# Designing a minibinder against a Shewanella diguanylate cyclase

The target is a diguanylate cyclase from Shewanella hanedai, possibly a single domain of the protein. Enzymes of this family make the bacterial signalling molecule cyclic di-GMP.

Target sequence: MNSSKLTAIDDFKGINESFGHSGGDKALAKLADQLKKRVTTSYLARFSGAEFCSVISSKSLTENRSLLEEFKKEVSLLTLDYKDRELRFTVTVGGAEMGDKTTVKKWLTQADAAYQEALTKGGGGLVIHDS

The starting design is a minibinder of 75 residues: GPLPPRKIEFDFAPDVPPSERREVIEAHIEWGEDNGYDATLYARTPDGRRPISVEAVEDYPPDAEFELTLVPRRR

A model of the two together, with the target as the first chain:
Amino acid sequence: MNSSKLTAIDDFKGINESFGHSGGDKALAKLADQLKKRVTTSYLARFSGAEFCSVISSKSLTENRSLLEEFKKEVSLLTLDYKDRELRFTVTVGGAEMGDKTTVKKWLTQADAAYQEALTKGGGGLVIHDS
Amino acid sequence: GPLPPRKIEFDFAPDVPPSERREVIEAHIEWGEDNGYDATLYARTPDGRRPISVEAVEDYPPDAEFELTLVPRRR
């Protein structure tokens, strides 16, 4: 089972304000590394903001949710040393399950809707669109 | 809220077929256009970047880098 997801750094503007754009770039690079380590992906698309789109494989929706929850927790526990200061961040995740005939565009639309829903809950959350 | 401009950088696994790379990029272009953006696709070169059509993606080697710029459309 393949799913697409949008993952975005929470309060990225605040990170840039506190650590400068180079600090924000370090946070993005770290998130990209974590995405590559934890999920199977044929591609990773980085949006110029703080958003990434990737494809994951899982055996079930339950496993998919568990993997994404573990991923969010791992990101929240990361620390970066930058200019003698500690940088920490969280992510918000919106996911969409791929059906038999789901196109990549439909995945993106559904994952974006899930991500927007997760944001309405105050960020730092996970929503998965299962149809 | 108002749409920000976006830049999308693609990092494909080396074993992805050329037609699949094109299909993924084309889907992002179509998504952007459906969501109020004008899209421009680039191939990265050692000297910068070059605008290309999505049809040209299949002619590039497996390690080619692609970038999509999405600019909000005026109404």

The site centres on a stretch of the target from S42 to S48, most of it a beta strand, flanked by K36 and E51. Nearby lies a helical face that includes V104, K105, L108 and T109. The binder's first strand pairs with the target's strand through backbone hydrogen bonds, while its first helix rests against the target's Y43, F47 and helical face.

All structures and outcomes here come from computer prediction, and none has been tested experimentally. Each variant is built on the current lead, initially the starting design, and compared with it. Edits always refer to binder residues.

## 1. R6F+V16T+A27L

This variant is predicted to bind far more weakly, and the starting design remains the lead. In the lead, R6 lies against the target's F47 and forms a salt bridge with E51, V16 touches the target's S42, and A27 sits against its V104 and K105.

The variant cannot be placed reliably, so its contacts are unknown. Phenylalanine cannot make the salt bridge, threonine adds polarity, and leucine may crowd the two helices. Any of these could contribute.

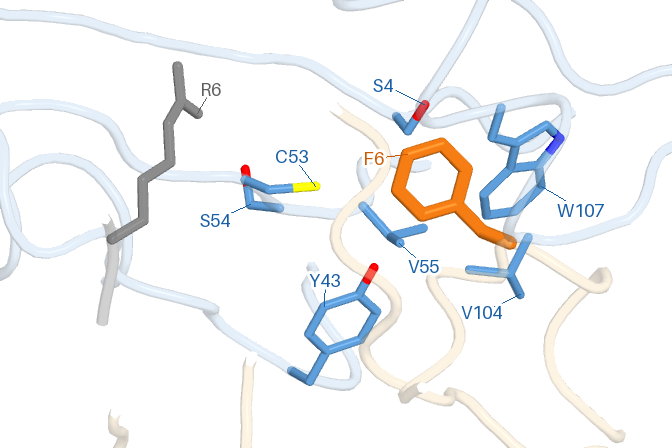
R6F overlaid on the earlier design's pose near the target's Y43, C53, V55 and W107, with the old side chain gray, the new one orange and target residues blue. Only one of the repeated predictions is pictured each time, with dashes for its possible hydrogen bonds; the text goes by what most predictions agree on, which may be fewer bonds.

## 2. A13Q

Predicted binding is essentially unchanged, so the edit is not kept. Like alanine, glutamine in this binder loop touches the target's S42 and makes a backbone hydrogen bond with it. That bond needs no particular side chain, and the longer polar group finds no new partner.

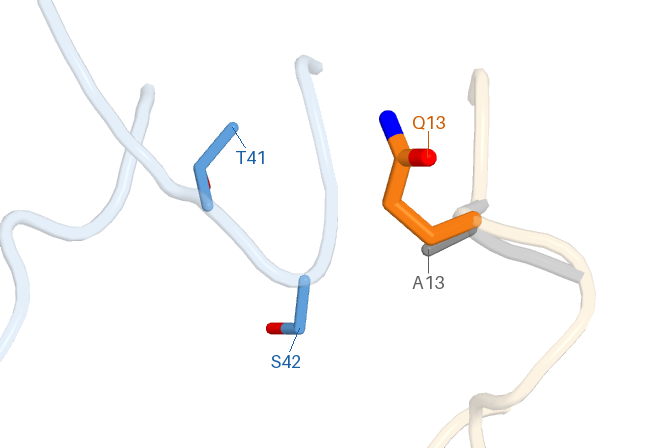
A13Q with the target's T41 and S42.

## 3. V16P

The variant is predicted to bind about as tightly as the current lead, which stays. Proline gives up valine's contact with the target's S42, while the binder's E20 gains a hydrogen bond to that serine. The changes may offset each other, or both may matter little.

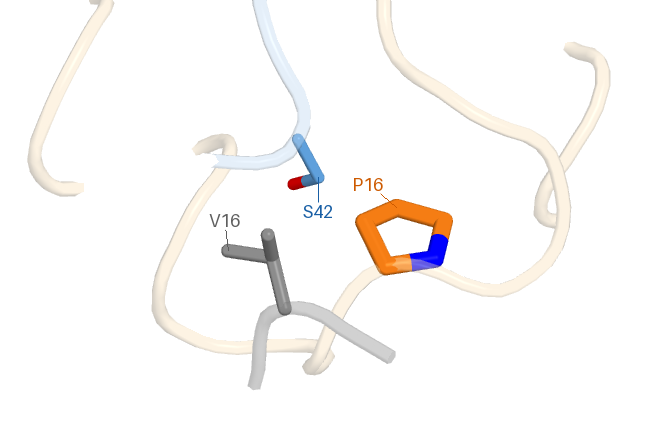
V16P beside the target's S42.

## 4. K7R

This edit makes no appreciable difference to predicted binding and is set aside. Both lysine and arginine hydrogen-bond to the target's S48 through their backbone. Exchanging one long, positive side chain for another leaves that pairing intact.

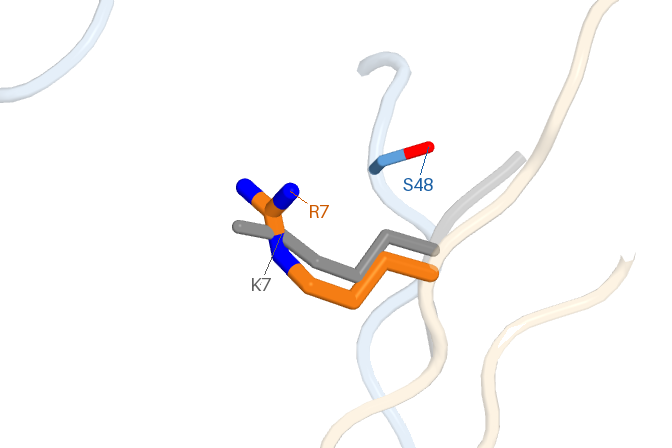
K7R next to the target's S48.

## 5. K7Q

Predicted binding again holds level, and the lead keeps K7. Neutral glutamine preserves the same backbone bonds to the target's S48. Together with K7R, this suggests that position 7 contributes through its main chain and does not need a positive charge.

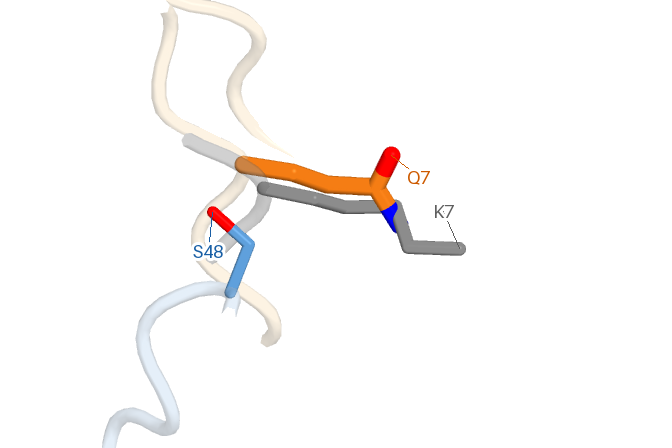
K7Q next to the target's S48.

## 6. E20D

With E20D, the design is predicted to bind much as before, so the current lead stands. E20, in the binder's helix, only grazes the target's S42, and the shorter aspartate makes no lasting contact. There seems to have been little to lose.

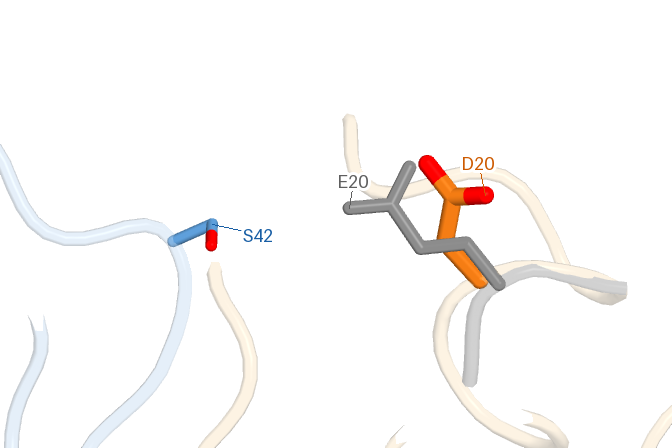
E20D near the target's S42.

## 7. A27G

This variant is predicted to bind more tightly and becomes the current lead. Alanine sits against the target's V104 and K105, whereas glycine only brushes these and L108. Elsewhere, the binder's F10 gains contact with the target's Y43, and the binder's H28 trades its packing against Y43 for a hydrogen bond.

Glycine usually destabilizes a helix, but its small size can help where helices meet closely. Removing the methyl group may let the binder settle better around Y43. That would fit the result with A27L, although the accompanying edits there prevent a firm conclusion.

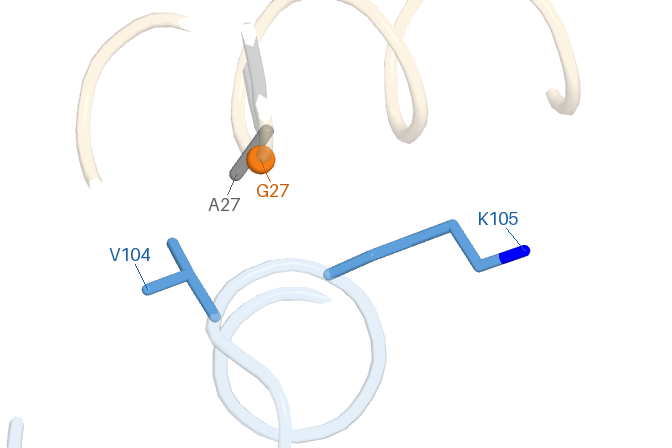
A27G facing the target's V104 and K105.

## 8. D11V+F12L+E20T

The combination is predicted to bind more weakly and is dropped. V11 keeps the backbone bond to the target's L44 but loses aspartate's salt bridge with K36. L12 still touches the target's Y43, and T20 loses the faint contact with S42. The binder's F10 also loses contact with Y43, and its A13 no longer rests against S42.

These losses suggest a looser fit along the strand, perhaps because leucine is a poor substitute for the broad ring of F12. The variant does not reveal which edit is responsible.

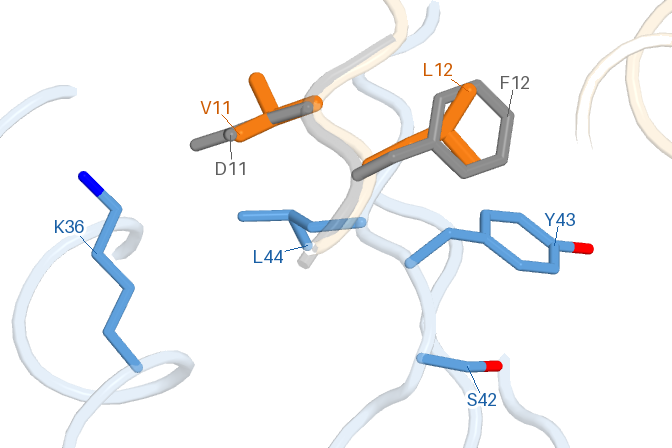
D11V and F12L with the target's K36, S42, Y43 and L44.

## 9. W31F

Tighter binding is predicted for W31F, which joins A27G in the current lead. In the preceding lead, tryptophan contacts the target's K105, L108 and T109. Phenylalanine keeps L108 and T109 and touches D112 in place of K105.

Both side chains offer an aromatic surface suited to the target's leucine and the methyl group of its threonine. The smaller ring probably fits this part of the helical face more comfortably.

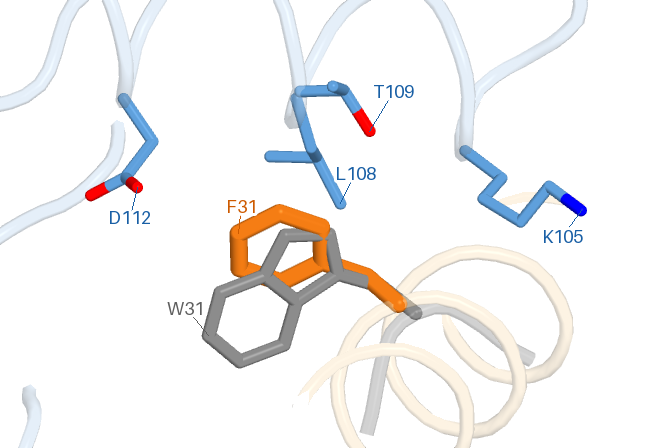
W31F against the target's K105, L108, T109 and D112.

## 10. R6M+D11E+R73A

Predicted binding barely moves, and none of these edits is carried forward from this variant. M6 retains contact with the target's F47 but loses the salt bridge to E51. E11 preserves both the salt bridge to the target's K36 and the backbone bond to L44. Position 73 has no persistent contact before or after.

Methionine can plausibly replace the hydrocarbon portion of arginine against the F47 ring. The E51 salt bridge appears dispensable, unless another edit compensates for its loss.

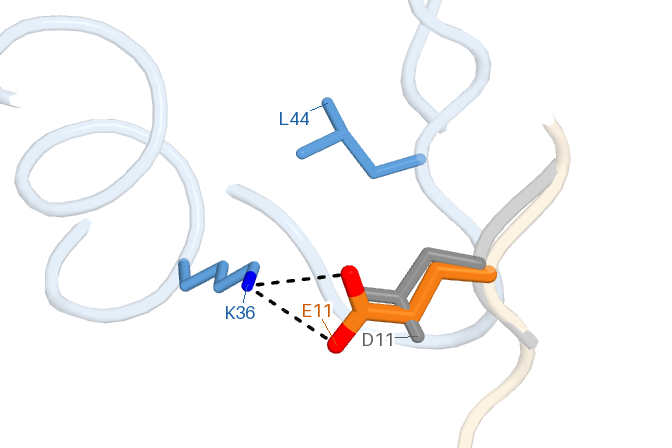
D11E with the target's K36 and L44.

## 11. I8W+D11W+G27Y

Far weaker binding is predicted, so the current lead is retained. In that lead, I8 nestles against the target's A45 and F47, D11 pairs with its K36, and G27 lies close to its helical face.

The variant has no trustworthy modelled position. Each edit introduces a large aromatic group, so crowding is a reasonable guess, particularly at position 27, where removing bulk helped. The individual effects cannot be separated.

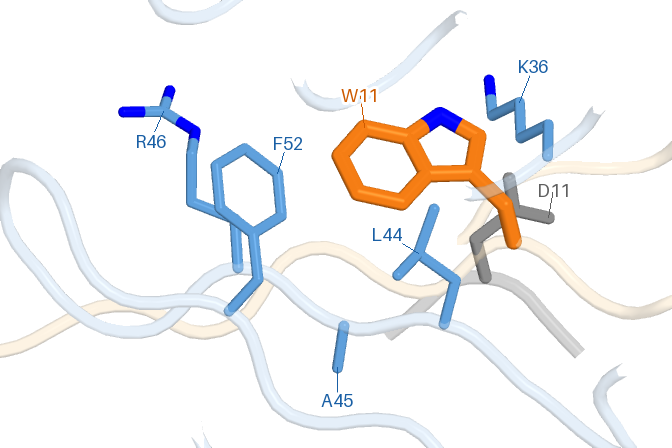
D11W among the target's K36, L44, A45, R46 and F52.

## 12. R6I+E23L+F31E

This variant is predicted to bind much more weakly and is discarded. In the lead, R6 engages the target's F47 and E51, E23 skims V104, and F31 covers L108, T109 and D112. How the variant would sit is too uncertain to describe.

F31E is a plausible cause, since it replaces a ring with a negative charge beside the target's hydrophobic L108 and acidic D112. R6I and E23L could also contribute.

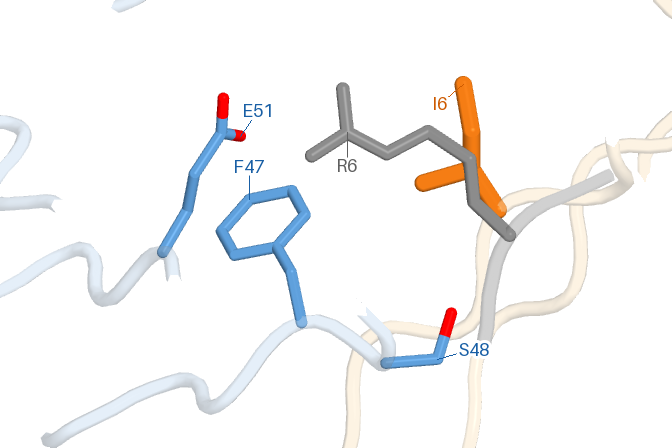
R6I overlaid on the earlier design's pose, with the target's F47, S48 and E51.

## 13. P5K+I8K+E30I

Predicted binding falls sharply, and the current lead stays. Before the edits, P5 lightly touches the target's S48, I8 meets A45 and F47, and E30 lies along K105. No dependable arrangement emerges for the variant.

Lysine at position 8 would bring charge into a hydrophobic contact, while isoleucine at 30 removes an acid near the target's lysine. Losing proline may also loosen the approach to the binder's strand. These explanations remain untested individually.

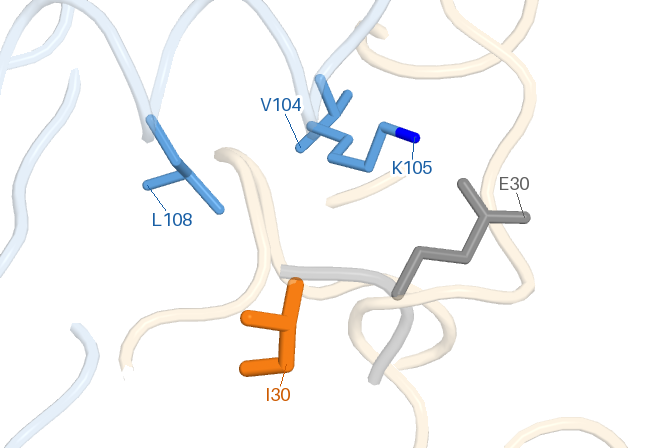
E30I overlaid on the earlier design's pose, with the target's V104, K105 and L108.

## 14. D11E+A13L+N35K

The variant is predicted to bind more tightly, and all three edits enter the current lead. E11 maintains the links to the target's K36 and L44. L13 keeps the backbone bond to S42, and its side chain now reaches the target's loop at V39, T40 and T41. K35 forms a salt bridge with the target's D112, where asparagine had no lasting contact.

Leucine's branched hydrocarbon suits the valine and threonine methyl groups, a contact that glutamine did not make in variant 2. Lysine complements the target's acid. Either new interaction could explain the gain, but neither is isolated.

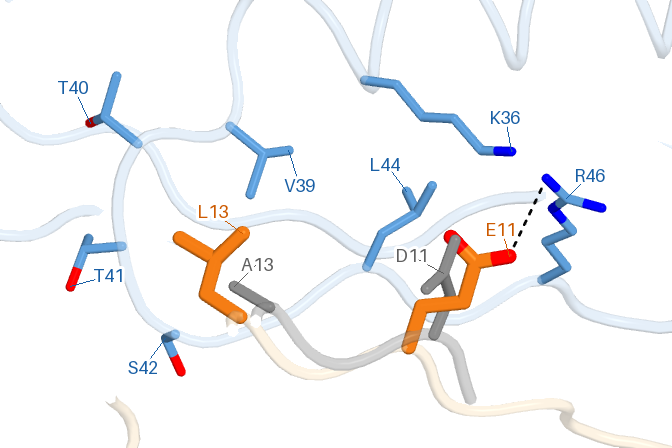
D11E and A13L with the target's K36, V39, T40, T41, S42 and L44.

## 15. E11D

Restoring aspartate leaves predicted binding about the same, and the lead keeps E11. The shorter D11 loses the salt bridge to the target's K36, but retains the backbone bond to L44 and lies against that residue.

The salt bridge therefore seems unnecessary here, which cautions against blaming its loss alone for variant 8. The result also suggests that the gain in variant 14 comes from A13L, N35K or both.

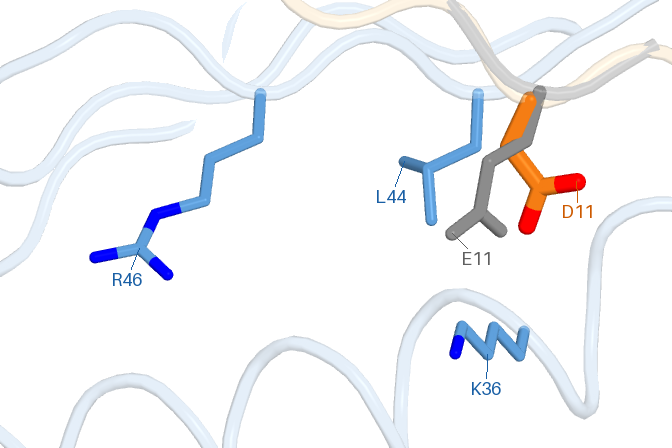
E11D with the target's K36, L44 and R46.

## 16. D47E

No meaningful change in binding is predicted, and the edit is not adopted. Neither acid makes a sustained target contact from this binder loop, so lengthening the side chain has no evident effect on the interface.

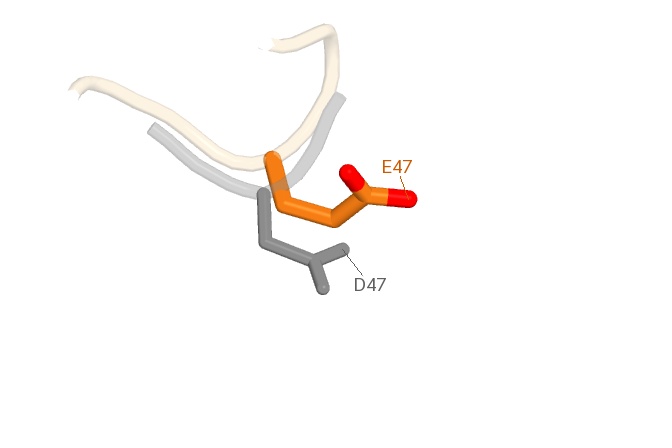
D47E, with no target residue close enough to draw.

## 17. R73A

The variant and the current lead are predicted to bind about equally well, so R73 stays. This position near the binder's C terminus has no stable target contact as arginine or alanine, consistent with its appearance in variant 10.

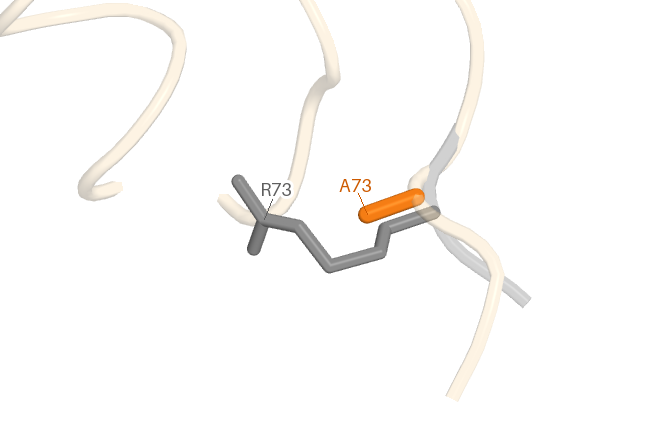
R73A, with no target residue close enough to draw.

## The final design and what the target favors

The best design is variant 14, carrying D11E+A13L+A27G+W31F+N35K. It is predicted to bind far more tightly than the starting design, and its interface is modelled with confidence.

Final sequence: GPLPPRKIEFEFLPDVPPSERREVIEGHIEFGEDKGYDATLYARTPDGRRPISVEAVEDYPPDAEFELTLVPRRR

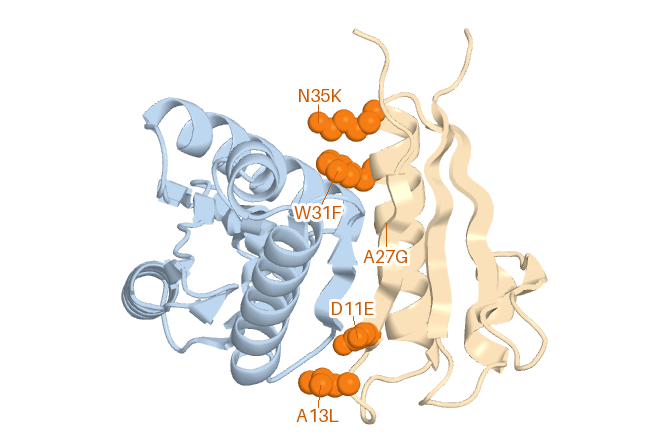
The final complex, with the target pale blue, the binder pale orange and side chains that differ from the start shown as orange spheres.

The predictions favor a binder strand whose backbone, at positions 7, 9, 11 and 13, pairs with the target's S48, R46, L44 and S42. Between these positions, hydrophobic I8, F10 and F12 cover the target's F47, A45 and Y43. The binder's V24 and H28 also meet Y43, with H28 supplying a hydrogen bond.

In the binder's helix, the best-supported preferences are glycine over alanine at 27 and phenylalanine over tryptophan at 31. Leucine at 13 and lysine at 35 are favored as a pair, reaching the target's V39 to T41 loop and D112. The binder's E30 and D34 provide acidic neighbours for the target's K105. Either acid serves at 11, and positions 7, 16, 20, 47 and 73 tolerate the single edits tried.

The predictions argue against bulk at 8 or 27 and against charge in the hydrophobic contacts at 8 and 31, although those warnings all come from variants with several edits.